A nanobody facing a hydrophobic helical surface with polar edges: design review for the ATP-cone domain-containing protein of Culicoidibacter larvae

The chemical problem here is a mixed surface. The target, an ATP-cone domain-containing protein, offers helices with greasy residues (Val22, Ile23, Val26, Trp34) set among polar and charged ones (Asn27, Gln30, Lys31, Thr50), with acidic Asp21 and Glu39 in nearby loops. A binder has to cover the greasy part without stranding the polar groups. The binder is a nanobody of 115 residues, and both chains are numbered sequentially from their first residue. Everything said here about structure and binding comes from a structure prediction model; no assay has tested any of it.

Target sequence: MSLTVYYHEVIKRDGLRERFDVIKIVNAIQKAAWATGTELDYEVVQQKITAPIERAVTERAMQVEEIQDMVEVALMQEYPKVAKAYILYRDTRNRERAKREAAREQNR

Starting nanobody sequence: QVQLQESGGGLVQAGGSLRLSCAASGSNIRYSIMTWYRQAPGKQREWVATMIGPGYTSYASSVEGRFTLSRDNAKNTVYLQMNSLKPEDTAVYYCNLEKFGTEYWGQGTQVTVSS

Backbone model:
């Protein structure tokens, strides 16, 4: 293993690595908040949700699903209605991804 | 009705700087997702930078380290500070505001970087 100073990586569902970018998480949280009519306190979001995840990714590369699970747990504690919307959005996105992958295999 | 007005474009020499502004009316930028895109002639529109809330920003790799987002909540305006400009940065720059799942676009401002 090369000793990299950058443990800010996410392992995607296809096994590829990419740089962790916390704004993707915040974007998803914001959309879920809009769906529930919730106004976010960004200090709470930073302190209770994104900062713990940012610390975890400095320690090791993490799978996308691990990061998503951490987001859901933290959201349930701070914004339960937003957490529900976030989980439903994640489930919808996973179903749509599976449909696209099946369509590509059929069209080979 | 949400309206966006970009300004600050112009002609500049390579290595120079410009600051773009996106003034919004009809929606508070504090609670919106603000994004800059650009489109060069004959090319697809590409993402440049996004700002969410007071401190979450992300930049395309081609501009990271050279471009900086900021905002002035009192003026309801987002800024894109563009330093160390290159001819490849020549494009029409568009501001985008997203709120409640709806996107709003400005008309764009031309940036031309001469070599």
């Amino acid at each position: 293993m090369s000793l990299t100073v950058y443990y800010h990586e996410v392992i995607k569902r296809d096994g590829l690595r990419e740089r962790f970018d916390v704004i993707k998480i915040v974007n998803a949280i914001q959309k879920a908040a809009w769906a529930t009519g919730t106004e976010l306190d960004y200090e709470v979001v930073q302190q209770k949700i994104t900062a713990p995840i940012e610390r975890a990714v400095t320690e090791r590369a993490m799978q996308v699903e691990e990061i998503q699970d951490m987001v859901e747990v933290a959201l349930m504690q701070e914004y339960p209605k937003v957490a529900k919307a976030y989980i439903l959005y994640r489930d919808t996105r996973n179903r749509e991804r599976a449909k696209r992958e099946a369509a590509r295999e059929q069209n080979r | 009705q949400v309206q966006l007005q970009e300004s600050g474009g112009g002609l500049v020499q390579a290595g120079g700087s410009l600051r773009l502004s996106c003034a919004a009316s009809g929606s508070n930028i504090r609670y919106s997702i603000m994004t800059w895109y650009r489109q060069a002639p004959g090319k697809q529109r590409e993402w440049v930078a996004t700002m969410i809330g007071p401190g979450y920003t992300s930049y395309a790799s081609s501009v990271e380290g050279r471009f900086t987002l900021s905002r002035d909540n009192a003026k309801n305006t987002v800024y894109l500070q563009m330093n160390s400009l290159k001819p490849e940065d020549t494009a029409v720059y568009y501001c985008n505001l997203e709120k409640f799942g709806t996107e709003y676009w400005g008309q764009g401002t031309q940036v031309t970087v001469s070599s």

In the starting model, the binder's CDR2 does much of the covering. Its Ile52 lies against target Ile23, Val26 and Asn27, Tyr56 spans Val22, Ile23, Val26 and Thr50 with a hydrogen bond to Thr50, Thr50 touches Ile23, Pro54 meets Tyr42, and Ser58 hydrogen-bonds to Asp21. From CDR1, Tyr31 hydrogen-bonds to Glu39 and Ile33 rests on Gln30 and Trp34. From CDR3, Glu98 forms a salt bridge with Lys31, while Lys99 and Phe100 join it against Trp34. This is the first parent sequence; each variant below is compared with the parent sequence of its moment.

Carrying G53V + Y56A, the binder forms an interaction with the target that is predicted to be far weaker than that of the parent sequence. Both changes sit in CDR2. Gly53 had only grazed target Tyr42, whereas Tyr56 had covered four target residues and bonded to Thr50. The variant could not be placed with confidence, so its new contacts cannot be read. Alanine is probably too small to replace the tyrosine's coverage, though the valine may share the blame. The parent sequence was kept.

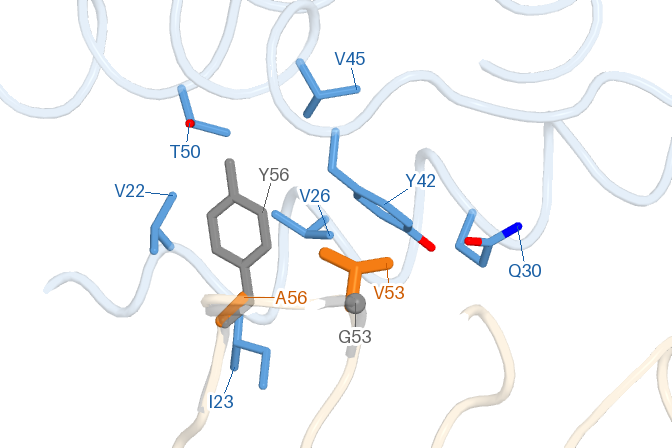
G53V + Y56A laid onto the earlier design's pose, near target Val22, Ile23, Val26, Tyr42 and Thr50; old side chains are gray, new ones orange and target residues blue. Each close-up shows one of several predicted models, with close polar atoms joined by dashes; the text follows the consensus of the predictions, so the two can differ.

Introducing I52L + G53Y into the binder lowers its predicted affinity for the target by a large margin. In CDR2, Ile52 had been buried against target Ile23, Val26 and Asn27, next to the nearly contact-free Gly53. Leucine is as greasy as isoleucine but shaped differently, and tyrosine adds bulk where there was none; either could have disturbed the fit. No reliable pose came back to separate them, and the parent sequence stood.

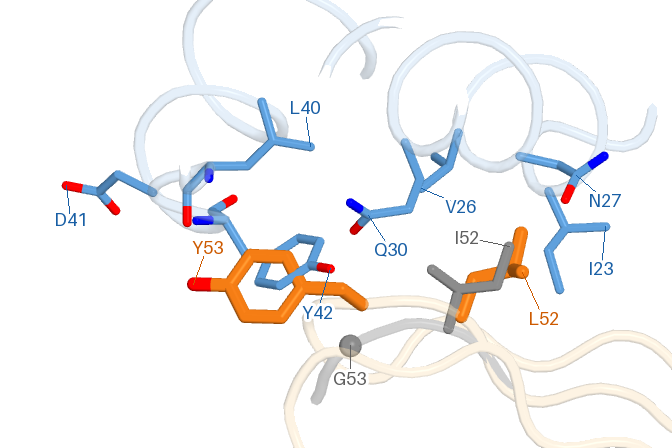
I52L + G53Y laid onto the earlier design's pose, with target Ile23, Val26, Asn27, Gln30 and Tyr42.

What T50L + Y56Q does, basically, is reduce binding severely, according to the model. The binder's Thr50 had touched target Ile23, and Tyr56 had lain across Val22, Ile23, Val26 and Thr50. Glutamine can still hydrogen-bond but lacks an aromatic ring, which probably suits this greasy patch less well. The model was not sure of the variant's placement, and the leucine's part is unknown. The change was not carried forward.

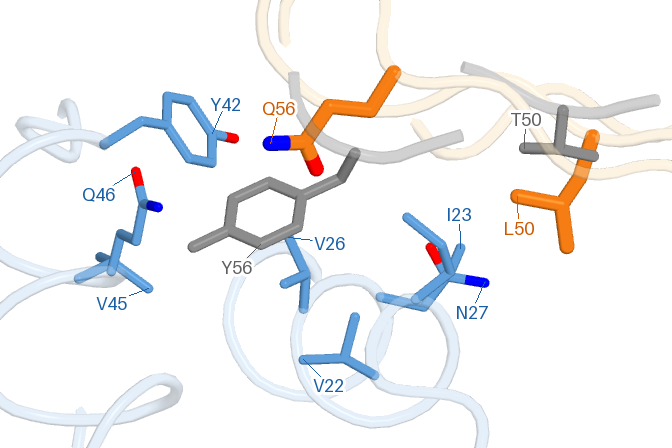
T50L + Y56Q in CDR2, with target Val22, Ile23, Val26, Tyr42 and Gln46.

For binding to the target, I33T is predicted to be detrimental. Ile33, in CDR1, had rested on target Gln30 and Trp34. Threonine kept a link to Gln30 as a hydrogen bond but lost the packing on Trp34. Elsewhere, the binder's Lys99 gained a salt bridge with Glu39, while Tyr31 lost its hydrogen bond to that residue. The likely cost is lost hydrophobic cover over the tryptophan. Ile33 stayed in the parent sequence.

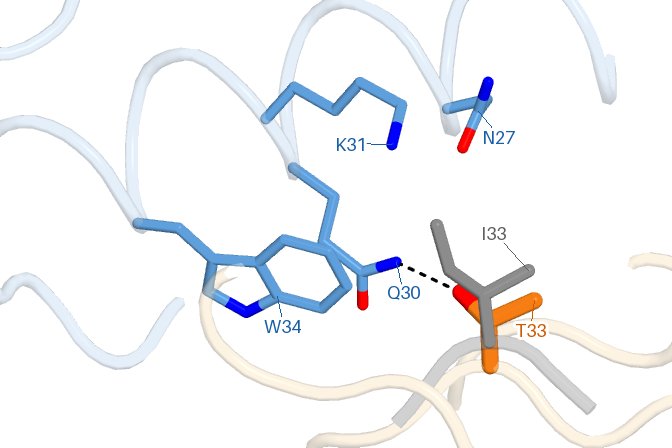
I33T in CDR1, with target Asn27, Gln30, Lys31 and Trp34.

Carrying I33L, the binder forms an interaction with the target that is predicted to be far weaker than that of the parent sequence. Leucine at this CDR1 position still packed on target Trp34 but no longer on Gln30. That is a small loss for so large a drop, and since leucine is just as greasy as isoleucine, hydrophobicity alone cannot be the explanation. The parent sequence was unchanged.

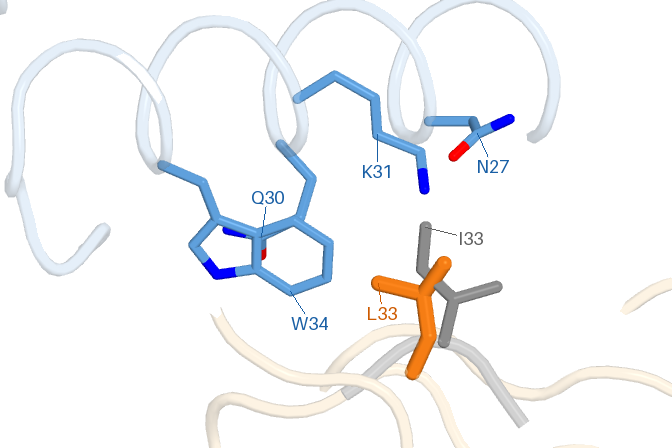
I33L in CDR1, with target Asn27, Gln30, Lys31 and Trp34.

Introducing I33Y into the binder lowers its predicted affinity for the target, again by a large margin. The change put a large aromatic ring with a polar hydroxyl where Ile33 had sat against target Gln30 and Trp34. The model gave no dependable placement for it. The tyrosine may simply be too big for the space that isoleucine fills. Isoleucine was retained.

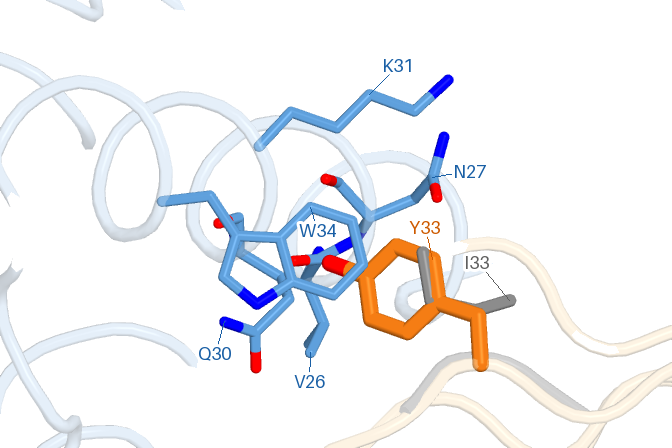
I33Y laid onto the earlier design's pose, with target Val26, Asn27, Gln30, Lys31 and Trp34.

What F100G does, basically, is reduce binding drastically in the model. Phe100, in CDR3, had stacked its hydrophobic bulk on target Trp34, and glycine has no side chain to do the same. The variant's pose was too uncertain to show what replaced that contact, but the loss of aromatic cover is a plausible reason. Phe100 remained in the parent sequence.

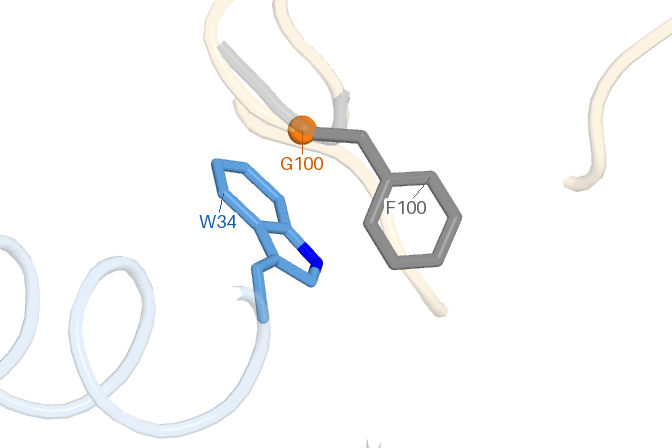
F100G laid onto the earlier design's pose, with target Trp34.

For binding to the target, Y31K + I33F is predicted to be strongly detrimental. Both residues belong to CDR1. Tyr31 had hydrogen-bonded to and packed on target Glu39, and Ile33 had packed on Gln30 and Trp34. Lysine could in principle pair with the acidic Glu39, but the model settled on no trustworthy pose, so no such pairing can be claimed. The larger phenylalanine may fit poorly, yet the pair does not show which change did the harm. Neither was carried forward.

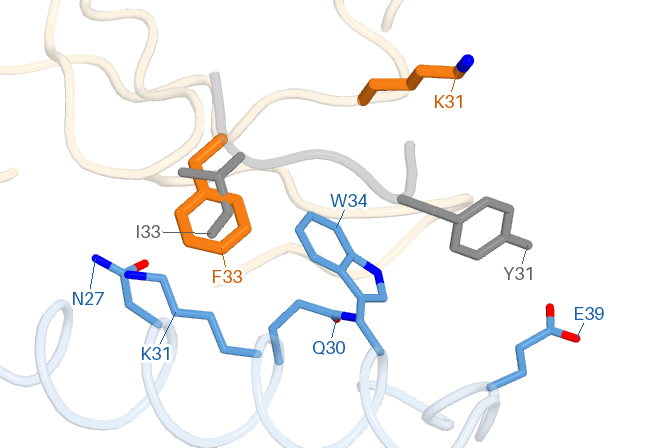
Y31K + I33F in CDR1, with target Gln30, Lys31, Trp34 and Glu39.

Carrying G101D, the binder forms an interaction with the target that is predicted to be stronger than that of the parent sequence. Gly101, in CDR3 beside Phe100, had only skimmed target Trp34. The new aspartate held no lasting contact with the target, so the contacts do not explain the gain. G101D was carried forward, and the parent sequence now had Asp101.

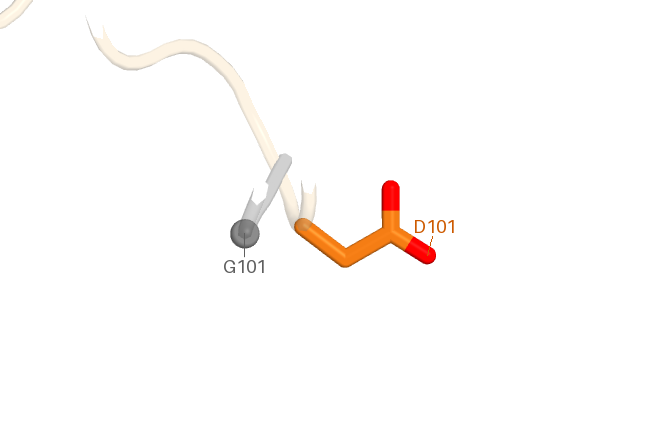
G101D in CDR3; no target residue lies close enough to be drawn.

Introducing S58V + F100S into the binder lowers its predicted affinity for the target by a large margin. In CDR2, Ser58 had hydrogen-bonded to target Asp21 and touched Ile23; in CDR3, Phe100 had covered Trp34. Valine cannot make the side-chain hydrogen bond, and serine is small and polar where a ring had been. Both losses look costly, but with no confident placement their shares cannot be told apart. The parent sequence kept Ser58 and Phe100.

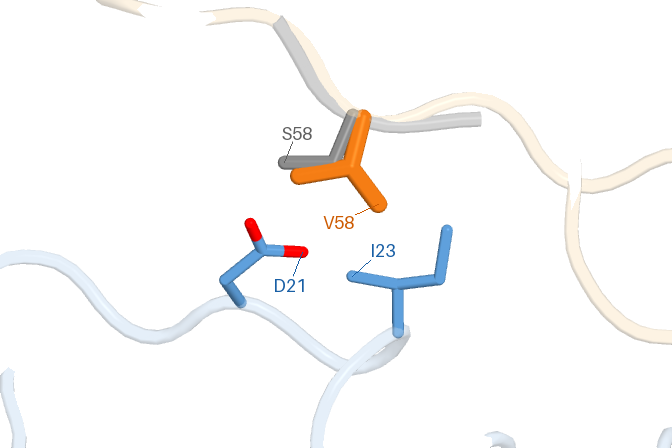
S58V laid onto the earlier design's pose, with target Asp21 and Ile23.

What F100G + D101N does, basically, is leave predicted binding about as it was. Gly100 made only slight contact with target Trp34, where Phe100 had packed, but the binder's Lys99 now packed on that tryptophan and may have made up for the loss. Asn101, like Asp101 before it, had no steady target contact. The same F100G had been far worse when residue 101 was glycine, so its cost seems to depend on its surroundings. The parent sequence kept Phe100 and Asp101.

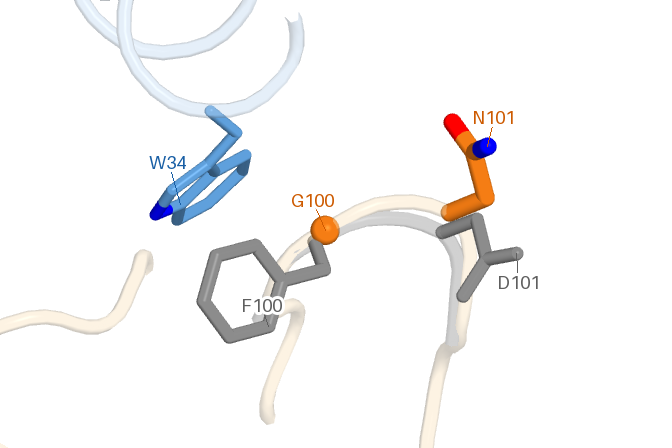
F100G + D101N in CDR3, with target Trp34.

For binding to the target, S32A + G55I is predicted to be beneficial. In CDR1, residue 32 brushed target Trp34 both before and after. In CDR2, Gly55 had touched nothing steadily, while Ile55 packed on Tyr42 and Gln46. Tyr56 also reached Val45 and Gln46, and Lys99 packed on Trp34. The added hydrophobic contact from Ile55 is a reasonable explanation, though the two changes were not tested apart. Both were carried forward into the parent sequence.

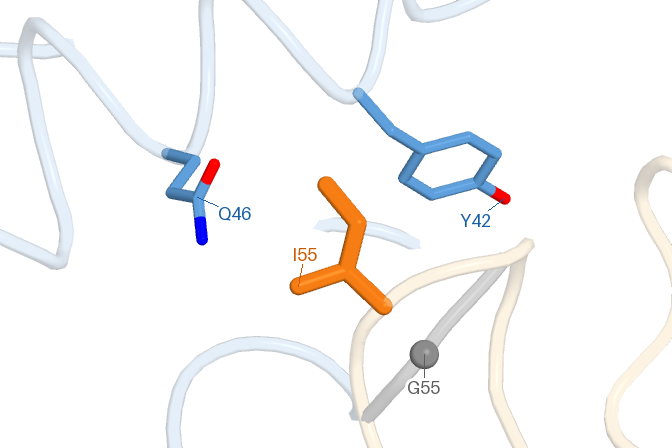
G55I in CDR2, with target Tyr42 and Gln46.

Carrying Y56R + K99W, the binder forms an interaction with the target that is predicted to be far weaker than that of the parent sequence. Tyr56 had by now spread over seven target residues, from Val22 to Thr50, with hydrogen bonds to Thr50 and the backbone of Gln46. Lys99, in CDR3, had packed on Trp34. Arginine brings a charge into a largely greasy patch, a likely problem, but tryptophan at 99 could also have contributed. The pose was unreliable, and the parent sequence stood.

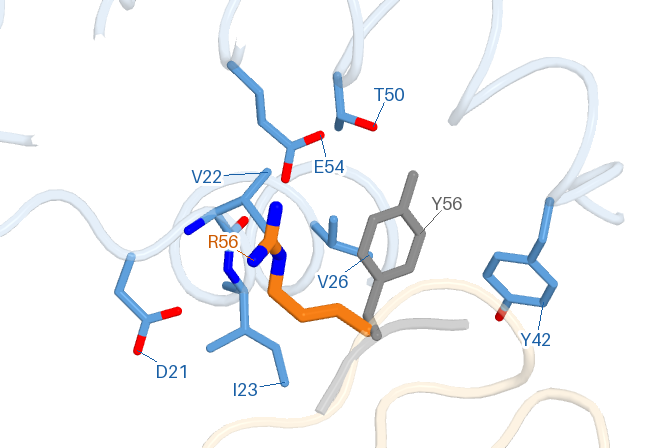
Y56R laid onto the earlier design's pose, with target Val22, Ile23, Val26, Tyr42 and Thr50.

Introducing K99P + F100W into the binder lowers its predicted affinity for the target. In CDR3, Trp100 still packed on target Trp34 as Phe100 had, but Pro99 scarcely met it where Lys99 had packed. Losing the lysine's long side chain is a possible reason; the larger ring at 100 may matter too. Lys99 and Phe100 were retained.

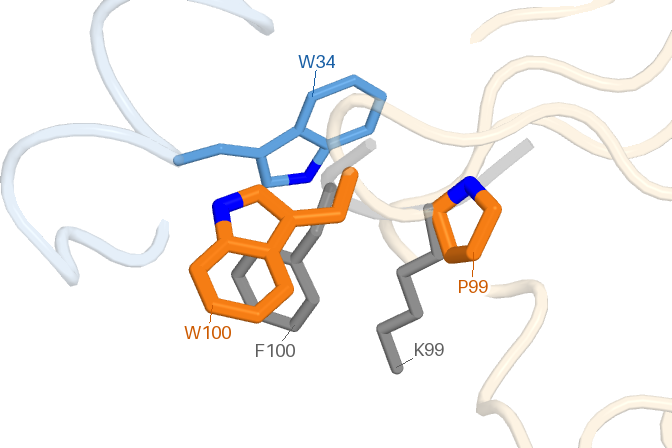
K99P + F100W in CDR3, with target Trp34.

What I55S + T57I does, basically, is leave predicted binding roughly unchanged. Both residues are in CDR2. Ser55 only grazed target Gln46, where Ile55 had packed on Tyr42 and Gln46, and residue 57 brushed Ile23 before and after. The lost packing thus had no visible cost in this pair, perhaps because the greasier Ile57 offset it. The parent sequence kept Ile55 and Thr57.

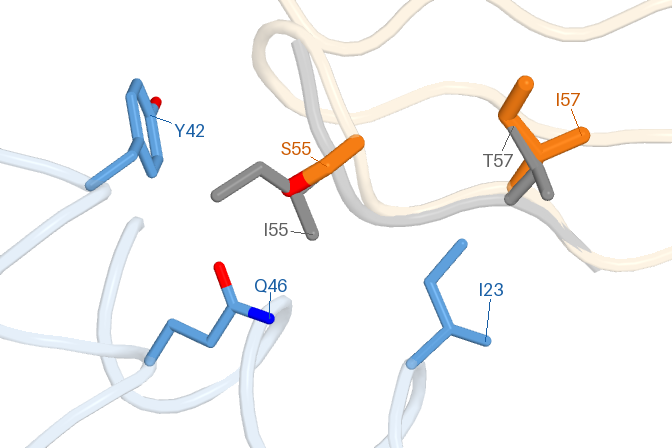
I55S + T57I in CDR2, with target Ile23, Tyr42 and Gln46.

For binding to the target, G53W + I55H is predicted to be detrimental. Trp53 gained a great deal in CDR2: packing on target Val26, Gln30, Leu40, Tyr42 and Val45, plus a hydrogen bond to Gln30. Meanwhile His55 barely reached Gln46, Tyr31 lost packing on Glu39, Ile33 on Gln30, and Ile52 on Tyr42. The bulky tryptophan may have bought its contacts at its neighbors' expense. Neither change was carried forward.

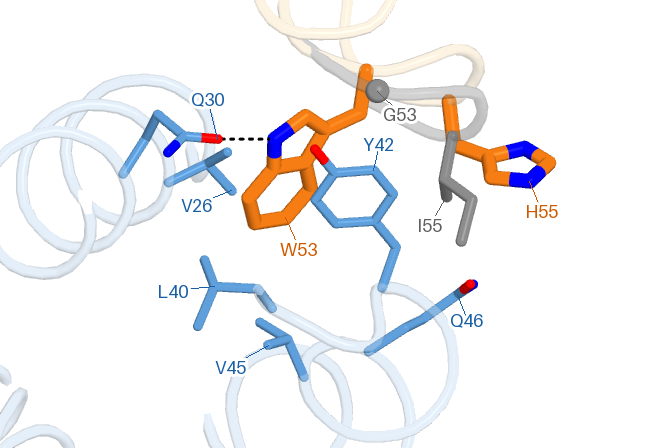
G53W + I55H in CDR2, with target Val26, Gln30, Leu40, Tyr42 and Gln46.

Carrying R30K, the binder forms an interaction with the target that is predicted to match that of the parent sequence, near enough. Residue 30, in CDR1, touched target Tyr42 only lightly with either side chain. Both are long and positively charged, so a similar result is unsurprising. Arg30 was kept.

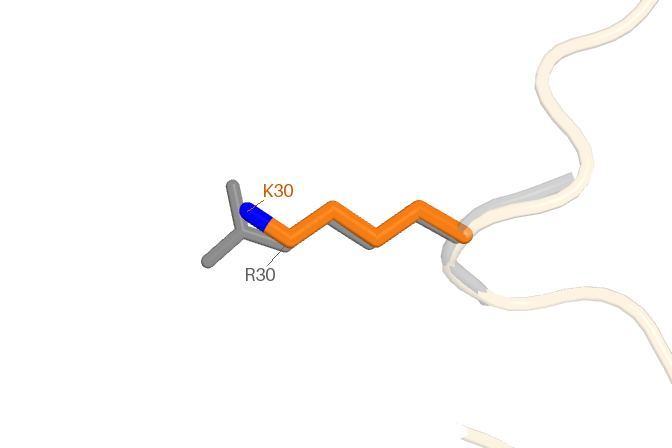
R30K in CDR1; no target residue lies close enough to be drawn.

Introducing N28S + T102I into the binder raises its predicted affinity for the target. Residue 28, in CDR1, and residue 102, in CDR3, had no steady target contact before or after. The differences appeared elsewhere: the binder's Ile52 packed on Gln30, and Asp101 formed a salt bridge with Lys31. That pairing of opposite charges may help, but how the two changes brought it about is not clear. Both were carried forward into the parent sequence.

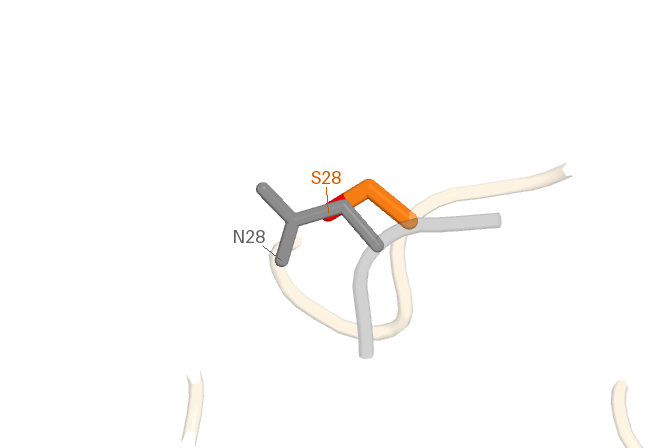
N28S in CDR1; no target residue lies close enough to be drawn.

What I33F + F100N does, basically, is reduce predicted binding. Phe33, in CDR1, packed on target Asn27, Gln30, Lys31 and Trp34, more than Ile33 had, and Asn100 in CDR3 still touched Trp34. Yet Ile52 lost its packing on Gln30 and Tyr56 lost its packing on Gln46. The larger ring at 33 may have displaced these neighbors, though the asparagine cannot be excluded as a cause. The parent sequence was left as it was.

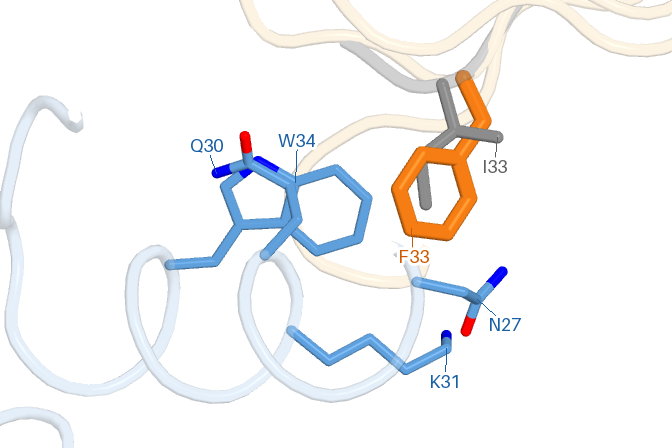
I33F in CDR1, with target Asn27, Gln30, Lys31 and Trp34.

The best design overall is therefore the parent sequence that carries N28S + S32A + G55I + G101D + T102I. It is predicted to bind far better than the starting nanobody, with a confidently modelled interface.

Final nanobody sequence: QVQLQESGGGLVQAGGSLRLSCAASGSSIRYAIMTWYRQAPGKQREWVATMIGPIYTSYASSVEGRFTLSRDNAKNTVYLQMNSLKPEDTAVYYCNLEKFDIEYWGQGTQVTVSS

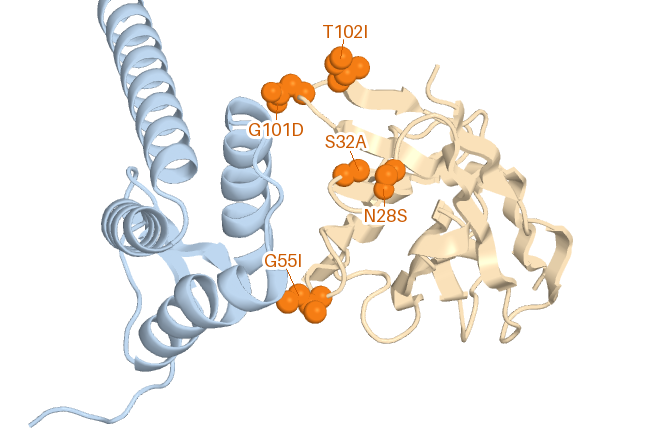
The whole final complex, with the target pale blue, the binder pale orange and the side chains that differ from the start shown as orange spheres.

The predictions favor a binder that fits this target's greasy helical face closely and answers its charges at the edges. At position 56 they favor tyrosine, whose ring and hydroxyl serve target residues from Val22 to Thr50; alanine, glutamine and arginine all came out far worse, though always alongside another change. At 33 they favor isoleucine against Gln30 and Trp34: threonine, leucine and tyrosine each lost on their own, and phenylalanine lost in two pairs. Isoleucine at 52 is well placed against Ile23 and Val26, though leucine was tried only with a second change.

Around Trp34, the predictions favor an aromatic residue at 100 and the long lysine at 99, but the tolerated F100G + D101N pair shows that phenylalanine is not indispensable in every context. Aspartate at 101 helped on its own, and in the final model it joins Glu98 in pairing with Lys31. Serine at 58 suits Asp21 by hydrogen bonding, though its replacement was never isolated.

What to avoid is bulk at position 53, where valine, tyrosine and tryptophan all appeared in losing pairs, and charge or lost aromatic cover at 56. Positions 30 and 55 look more forgiving: lysine matched arginine at 30, and serine at 55 was tolerated alongside T57I. The broader lesson is that a new contact counts for little if neighboring ones give way, as the tryptophan at 53 and the phenylalanine at 33 both suggest.